Binder design against an Acinetobacter DUF305 domain-containing protein

Target sequence: MSEQQSATTSNSNDSSEFYSLSTRAYMELTSRMHADMQINYTGNADIDFMRGMIPHHQVVVDMAKVALKYGYDPEVRMLAKNMILAQDIDIKVINAWLKRHFL

Starting minibinder sequence: GVSKYDVIAILYDALAKYVDEFDADELIQLKAVVTRLFRRYVFEGESDEITEEKIIEVLKEYMDEETLKKQGKVFEDIFDDYFDDLEEYRRRQ

The predicted pose of the binder on its target:
């Protein structure tokens, strides 16, 4: 009944009131990941891979930033920083390849 | 002193400032360096202080000599920023 009554309140903000800021951030990123990976495929496996990896890597970077904003564990924070740098490097390599191929 | 996690994070911040100075082939090599430093000092538990000499050892292991020579000035700038930031961090402790 309380769950239903929360659903009957005037806005979906009730779900955000039950979740921490970090949980809401992760849920939003996970929800967008599926949509962000819907690219216009060309039928060329190399192009489609390189184009698809950019939004994939960006989601990973964004999740790592959430962990850095709200997280406390030094090992988790270190992994998140490592992932951001590694993914940013990959995005630059991918974009250079796309530019070189006029894509 | 300064924890290994903080040292590596400061180094990563310094590296991130200069990623645009490297071409794609050099960035692939740089990624290998980043991965090796993480493994050595986070997963393998290297307890010794991270020194310029140890960082250079990893650079030489994973980057070809041509890249190291071509990008020598950029690495000097990276090291300058890294050591400046590390000193600032130590002063705040």
């Amino acid at each position: 009944m309380s769950e239903q009554q929360s659903a009957t309140t005037s806005n979906s903000n009730d779900s955000s009131e039950f979740y921490s800021l970090s949980t809401r951030a992760y849920m939003e990123l996970t929800s967008r990941m599926h949509a962000d990976m819907q690219i216009n495929y060309t039928g060329n496996a190399d192009i489609d891979f390189m184009r698809g990896m950019i939004p994939h890597h960006q989601v990973v970077v964004d999740m790592a930033k959430v962990a850095l904003k709200y997280g406390y564990d030094p090992e988790v924070r270190m992994l998140a920083k490592n992932m951001i740098l590694a993914q940013d490097i990959d995005i630059k390599v991918i974009n250079a390849w796309l530019k070189r191929h006029f894509l | 002193g300064v924890s290994k996690y903080d040292v590596i994070a400061i180094l990563y911040d310094a590296l991130a400032k200069y990623v645009d100075e490297f071409d794609a082939d050099e960035l692939i090599q740089l990624k290998a360096v980043v991965t090796r430093l993480f493994r050595r000092y986070v997963f393998e538990g290297e307890s010794d202080e991270i020194t310029e000499e140890k960082i250079i050892e990893v650079l030489k292991e994973y980057m070809d000599e041509e890249t190291l020579k071509k990008q020598g000035k950029v690495f000097e700038d990276i090291f300058d920023d890294y050591f400046d930031d590390l000193e600032e961090y130590r002063r705040r402790q």

All structures and effects here are computed, and none comes from experiment.

1. Does the binder mutant p.Tyr12Gln+p.Asp13Glu+p.Asp20Met retain less affinity than the starting design, our initial working design? Prediction: Yes, it retains less. On helix 1, Tyr12 packs against target Met78, Lys81, Asn82 and Leu85 and hydrogen-bonds to Asn82, while Asp13 and Asp20 form salt bridges with target Lys81 and Lys92. The mutant has no reliable pose, so the cause is unresolved. The working design stays.

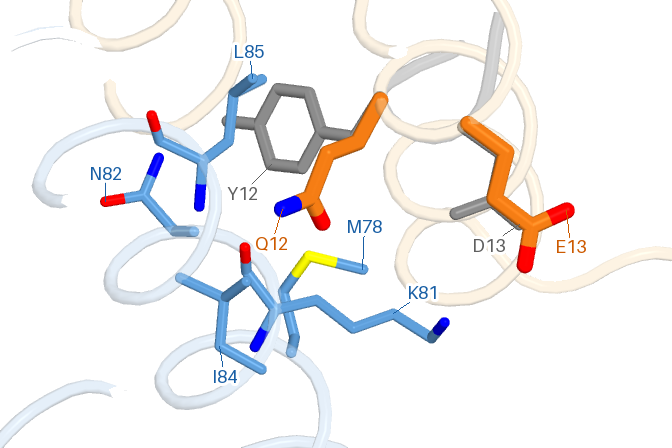
Changes p.Tyr12Gln+p.Asp13Glu overlaid on the earlier pose near target Met78, Lys81, Asn82 and Leu85, with old side chains gray, new ones orange and target residues blue. Each close-up shows one of several predicted models, with close polar atoms joined by dashes; some don't hold up in repeat predictions, and the text doesn't count them.

2. Would p.Ala24Glu+p.Phe38Ile raise or lower binding relative to the working design? Prediction: Raise it, most likely. On helix 2, Ala24 only grazes the target, whereas Glu24 packs on target Val93 and pairs with Arg100. Ile38 keeps the phenylalanine's contacts with target Met78 and Asn82 but loses Leu79. Either the added charge pair or the smaller side chain could explain the gain. Both changes enter the working design.

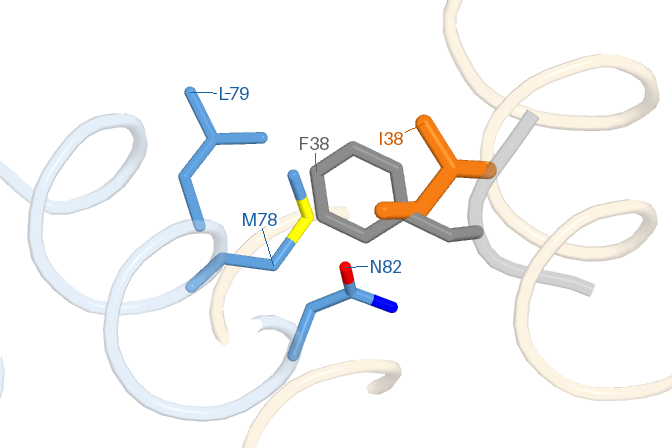
Change p.Phe38Ile beside target Met78, Leu79 and Asn82.

3. Is p.Ala16Met a better or worse binder to order than the working design? Prediction: Much worse. Ala16, on helix 1, just brushes target Leu85, and with methionine no dependable pose emerges. The longer side chain may not fit among its present neighbors. Ala16 stays.

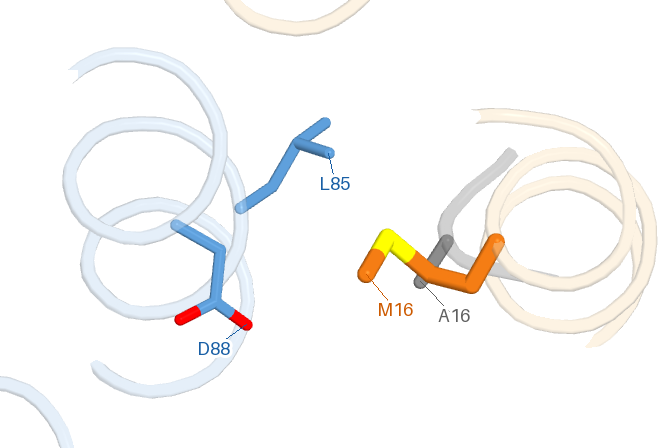
Change p.Ala16Met near target Leu85 and Asp88.

4. How is binding affected by p.Tyr5Leu+p.Ala16Tyr+p.Val34Asn? Prediction: Very negatively. The mutant cannot be placed with confidence. It removes the helix 1 ring lying on target Pro74, Glu75 and Met78, adds bulk near target Leu85, and makes helix 2's Val34, which packs on that leucine, polar. Any of these could hurt, and none is kept.

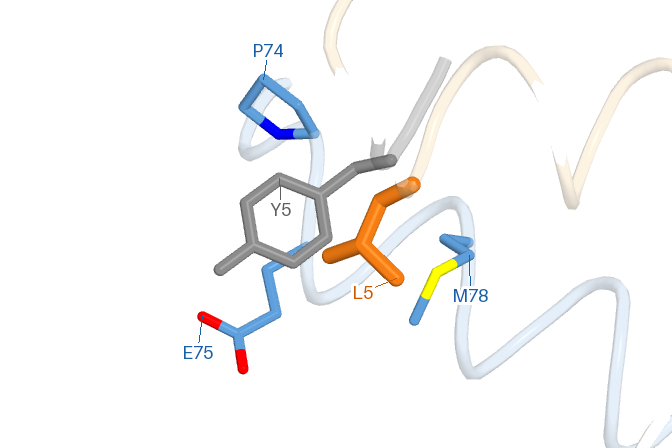
Change p.Tyr5Leu overlaid on the earlier pose near target Pro74, Glu75 and Met78.

5. What does p.Asp6Ser+p.Glu24Lys do to the strength of the complex? Prediction: Weakens it greatly, leaving no credible pose. Asp6, on helix 1, hardly reaches target Pro74, but Glu24 pairs with target Arg100. Lysine would set two positive charges together, making repulsion a plausible, though unisolated, cause. The working design stands.

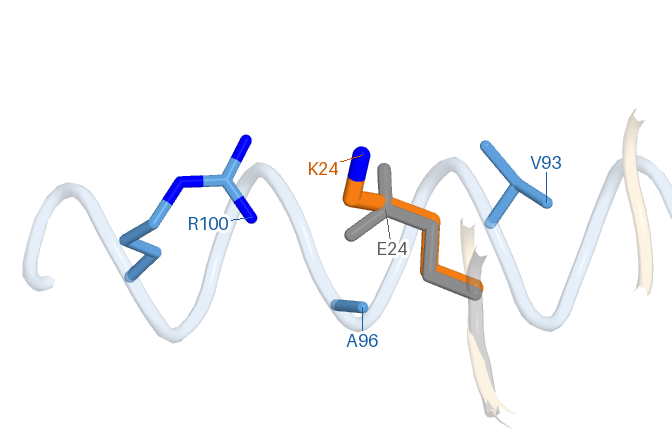
Change p.Glu24Lys near target Val93, Ala96 and Arg100.

6. Does p.Tyr12Ile retain less affinity than the working design? Prediction: No, it holds much more. Isoleucine keeps the packing on target Lys81, Asn82 and Leu85 while giving up the hydrogen bond to Asn82. Elsewhere, binder Lys31 gains target Ala86, and binder Leu15 and Leu30 lose packing contacts. A compact hydrophobic side chain may let the helices settle better than the bulky ring does. Ile12 is carried forward.

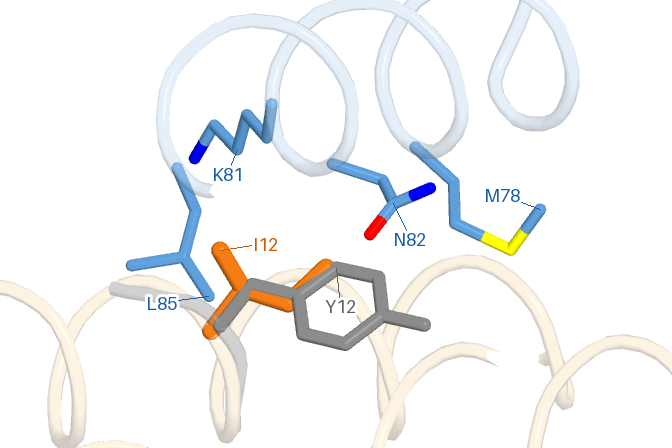
Change p.Tyr12Ile beside target Met78, Lys81, Asn82 and Leu85.

7. Would p.Glu61Lys be expected to raise or lower binding? Prediction: Neither, to any real degree. Position 61 lies on helix 3, and neither side chain makes lasting contact with the target, which probably explains why reversing the charge matters so little. Glu61 remains.

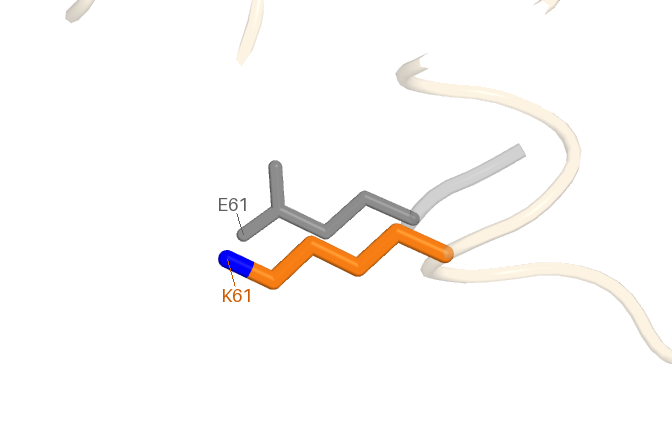
Change p.Glu61Lys, with no target residue close enough to draw.

8. Does p.Ala9Ile+p.Ala16Met+p.Val34Pro bind better or worse than the working design? Prediction: Better. On helix 1, Ala9 contacts only target Met78, while Ile9 spans Arg77, Met78 and Lys81. Met16 packs on target Ile84 and Leu85, Pro34 turns a by now marginal contact into packing on Leu85, and binder Thr35 gains a hydrogen bond to target Asn82. Broader nonpolar coverage probably helps, though no single change can take the credit. Met16 fared badly in mutant 3, so its effect seems to depend on its surroundings, which now include Ile12. All three join the working design.

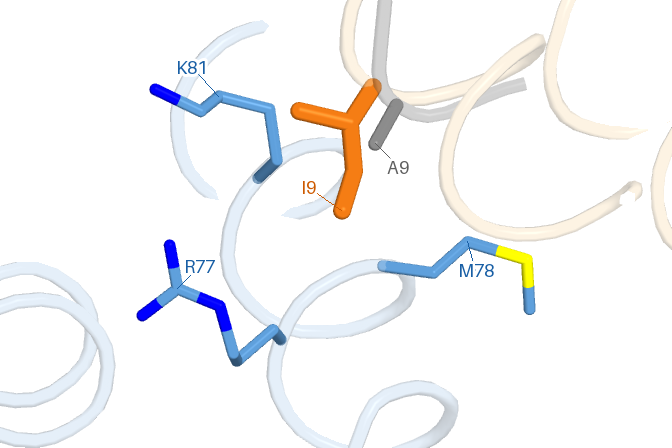
Change p.Ala9Ile beside target Arg77, Met78 and Lys81.

9. How does binding respond to p.Tyr5Arg+p.Asp13Asn+p.Asp20Ser? Prediction: Negatively. Arg5 touches the same target residues as the tyrosine, but Asn13 offers target Lys81 only a hydrogen bond, and Ser20 lets go of target Lys92. Losing two salt bridges is a reasonable explanation, although the missing ring may contribute. The mutant is dropped.

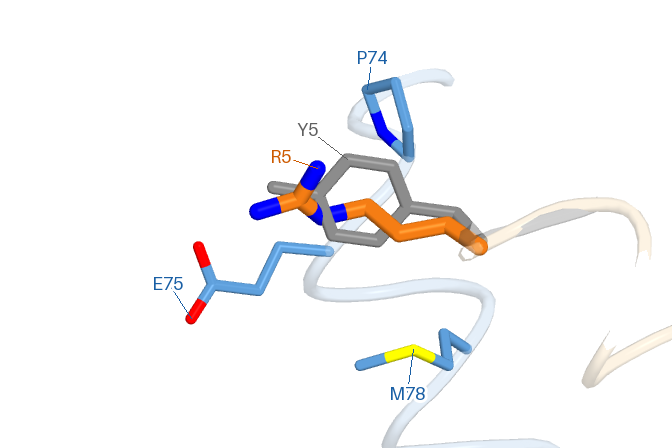
Change p.Tyr5Arg beside target Pro74, Glu75 and Met78.

10. What does p.Leu15Ala+p.Lys31Glu do to the complex? Prediction: Weakens it sharply. On helix 2, Glu31 still packs on target Ala86 and Ile89, but it puts a negative charge beside target Asp90, the lysine's former salt-bridge partner. Ala15, on helix 1, loses only a faint touch on target Leu85, so repulsion is the likelier cause. Neither change is kept.

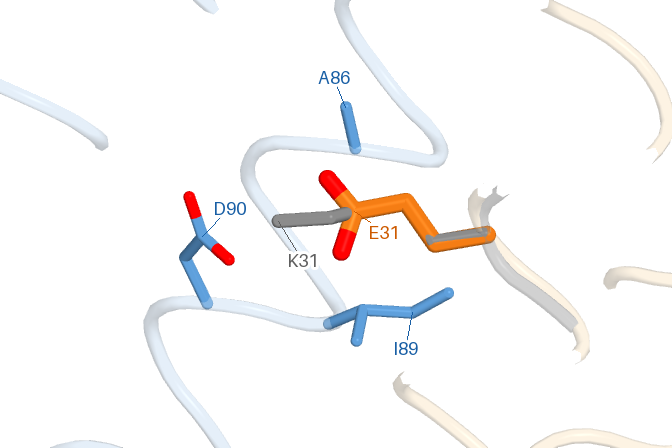
Change p.Lys31Glu beside target Ala86, Ile89 and Asp90.

11. Does p.Thr35Asp retain less affinity than the working design? Prediction: No, it retains about the same. Aspartate preserves this helix 2 position's hydrogen bond to target Asn82, suggesting that either small polar side chain serves. Binder Glu24 and Pro34 lose packing on target Ala96 and Leu85, respectively, at little apparent cost. Thr35 stays.

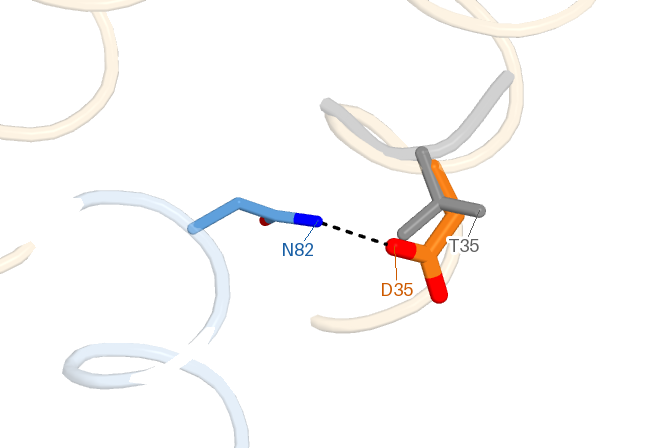
Change p.Thr35Asp beside target Asn82.

12. Would p.Ile8Val+p.Lys31Trp raise or lower binding? Prediction: Lower it, and by a lot. Val8, on helix 1, still packs on target Met78. Trp31 keeps target Ile89 but loses Ala86 and the Asp90 salt bridge, and binder Asp13 and Pro34 also lose packing. Together with mutant 10, this points to the value of Lys31, though neither mutant changes it alone. The working design stands.

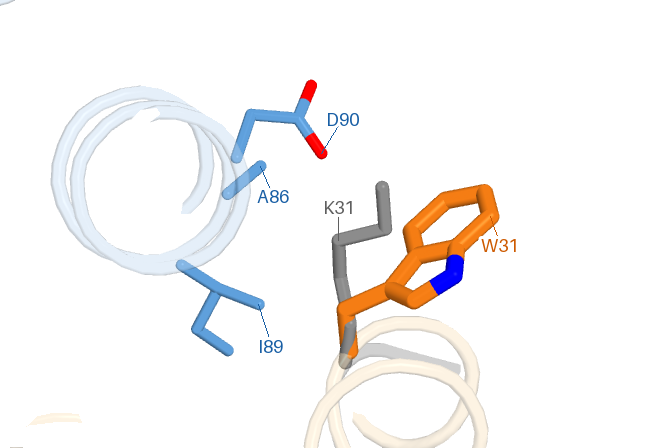
Change p.Lys31Trp near target Ala86, Ile89 and Asp90.

13. Would p.Glu24Val be a better or worse order than the working design? Prediction: Neither, it binds about the same. Valine trades the salt bridge with target Arg100 and packing on Ala96 for packing on Val93. The charge pair therefore looks replaceable, perhaps because a small hydrophobic contact compensates. Glu24 is retained.

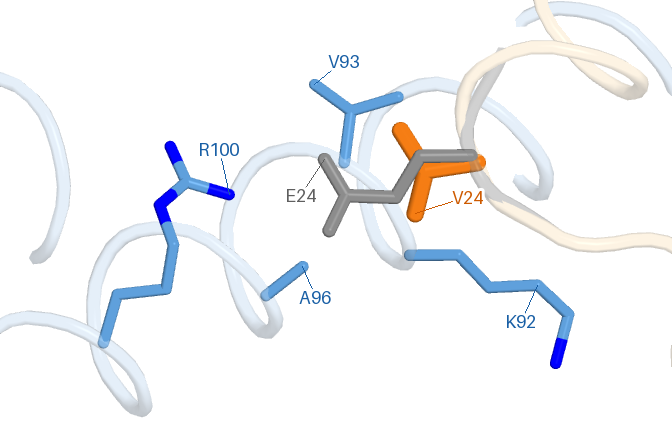
Change p.Glu24Val near target Lys92, Val93, Ala96 and Arg100.

14. How is binding affected by p.Phe43Lys? Prediction: It isn't, really. Phe43, on helix 2, only skims target Glu75 and Leu79, and lysine forms no stable contact, even with that acid nearby. There seems to be little to lose at this edge, and Phe43 stays.

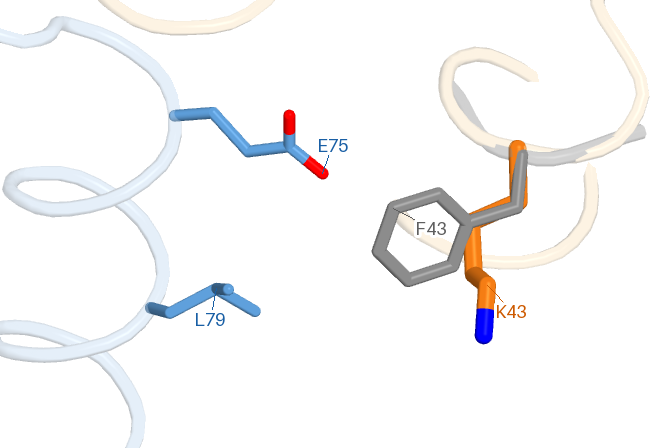
Change p.Phe43Lys near target Glu75 and Leu79.

15. What does p.Leu15Phe+p.Phe43Tyr do to the strength of the complex? Prediction: Nothing notable. Two marginal positions become engaged: Phe15 packs on target Leu85, and Tyr43 packs on and hydrogen-bonds to target Glu75. The added contacts do not explain the flat result. Neither change is adopted.

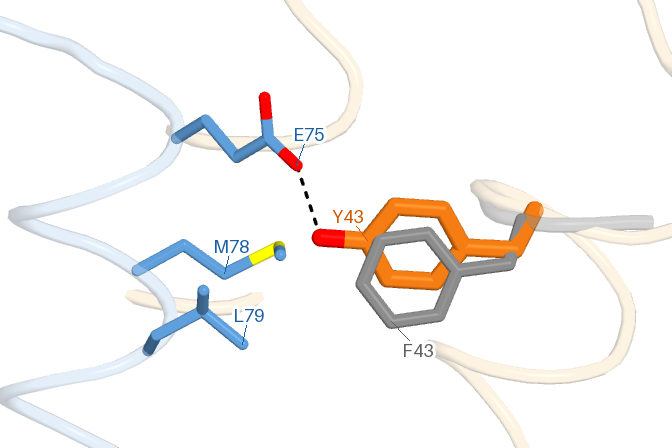
Change p.Phe43Tyr near target Glu75, Met78 and Leu79.

16. Does p.Tyr5Leu retain less affinity than the working design? Prediction: Yes, it retains less. Leucine touches the same target residues, Pro74, Glu75 and Met78, so contacts alone do not account for the drop. A broad, flat ring may cover this patch better, which would also fit mutants 4 and 9. Tyr5 stays.

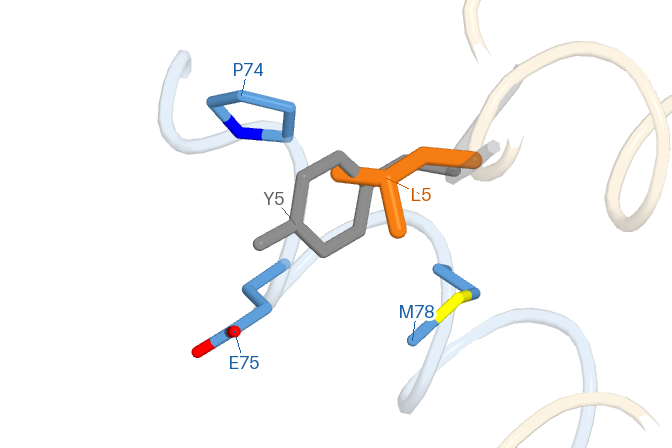
Change p.Tyr5Leu beside target Pro74, Glu75 and Met78.

17. Would p.Asp13Met+p.Glu24Phe raise or lower binding? Prediction: Lower it substantially. Met13 packs on target Lys81 without the salt bridge. Phe24 exchanges the pairing with target Arg100 for packing across Lys92, Val93 and Ala96, while binder Leu27 loses Lys92. Since valine is tolerated at 24, the lost Asp13 charge or the ring's bulk is the more likely cause. The mutant is set aside.

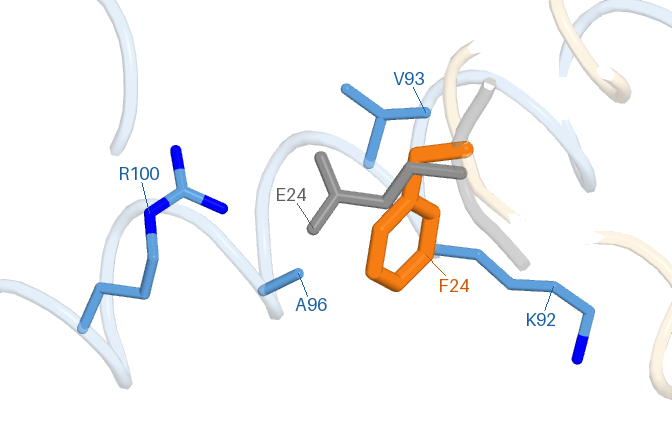
Change p.Glu24Phe near target Lys92, Val93, Ala96 and Arg100.

18. Does p.Leu15Glu+p.Pro34Lys bind better or worse than the working design? Prediction: Far worse, with no trustworthy pose. Pro34 packs on target Leu85 and Leu15 lies at that residue's fringe. Charges are probably costly to bury beside this hydrophobic side chain, and they might also disturb the binder's fold. Neither is carried forward.

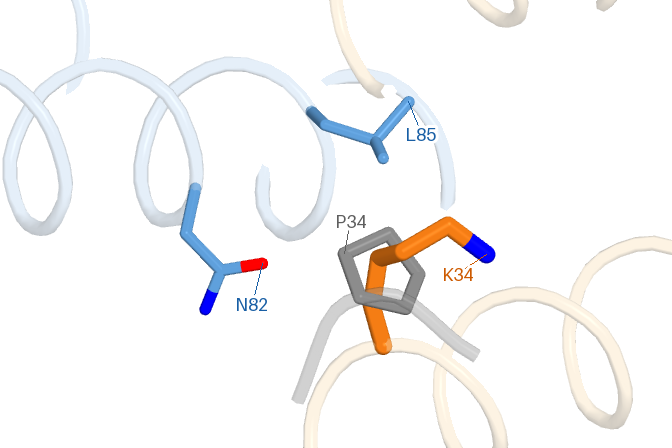
Change p.Pro34Lys near target Asn82 and Leu85.

19. How is binding affected by p.Val19Lys? Prediction: Negatively. On helix 1, Lys19 packs on target Lys92 as valine does, but brings a like charge toward it. Binder Asp13 and Leu27 also lose packing on target Lys81 and Lys92, respectively. Repulsion or extra length may unsettle the fit, and Val19 stays.

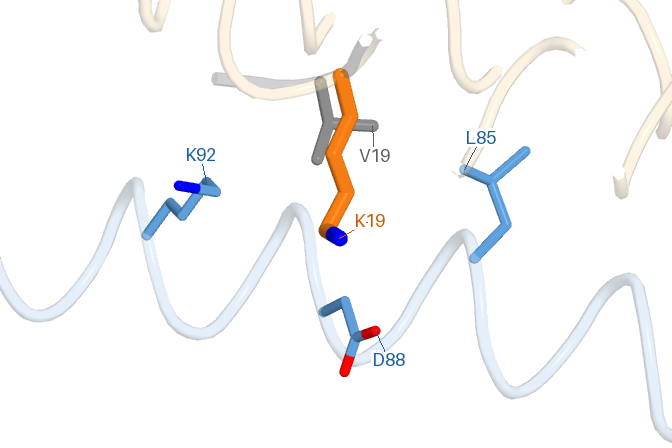
Change p.Val19Lys near target Leu85, Asp88 and Lys92.

The best design overall is mutant 8, which carries p.Ala9Ile+p.Tyr12Ile+p.Ala16Met+p.Ala24Glu+p.Val34Pro+p.Phe38Ile. It has a confidently modelled interface and is predicted to bind far better than the starting design.

Final sequence: GVSKYDVIIILIDALMKYVDEFDEDELIQLKAVPTRLIRRYVFEGESDEITEEKIIEVLKEYMDEETLKKQGKVFEDIFDDYFDDLEEYRRRQ

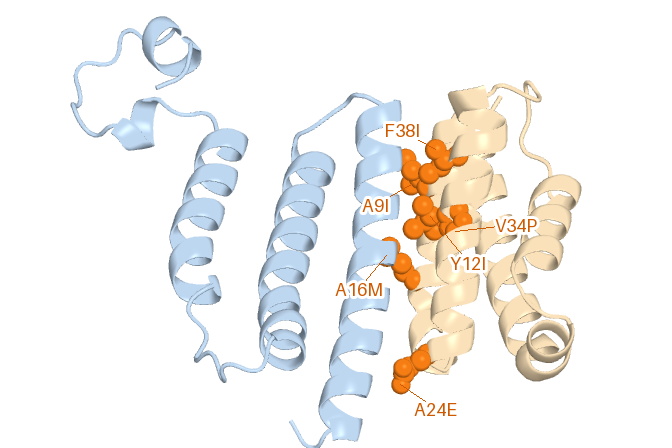
The final complex, with the target pale blue, the binder pale orange and side chains that differ from the start as orange spheres.

The predictions favor a binder whose first two helices cover the target's helical surface from Pro74 to Arg100 with nonpolar side chains, flanked by complementary charges. Around target Met78, binder Ile8, Ile9, Ile38 and Val42 supply aliphatic packing, and position 5 does best with tyrosine. Around target Leu85, compact Ile12 gives the clearest single gain, with Met16 and Pro34 accepted alongside it. Binder Val19 and Leu27 extend the packing to target Lys92, and a small polar residue at 35 suits target Asn82.

The favored charges are binder Asp13 and Asp20 opposite target Lys81 and Lys92, and binder Lys31 opposite target Asp90, although these are inferred from combined changes. Position 24 accepts glutamate or valine, while the changes tried at 43 and 61 make little difference. The predictions argue against like charges facing target Asp90, Lys92 or Arg100, against charged or polar replacements at binder positions 15 and 34 beside target Leu85, and against bulky rings at binder positions 12, 24 or 31.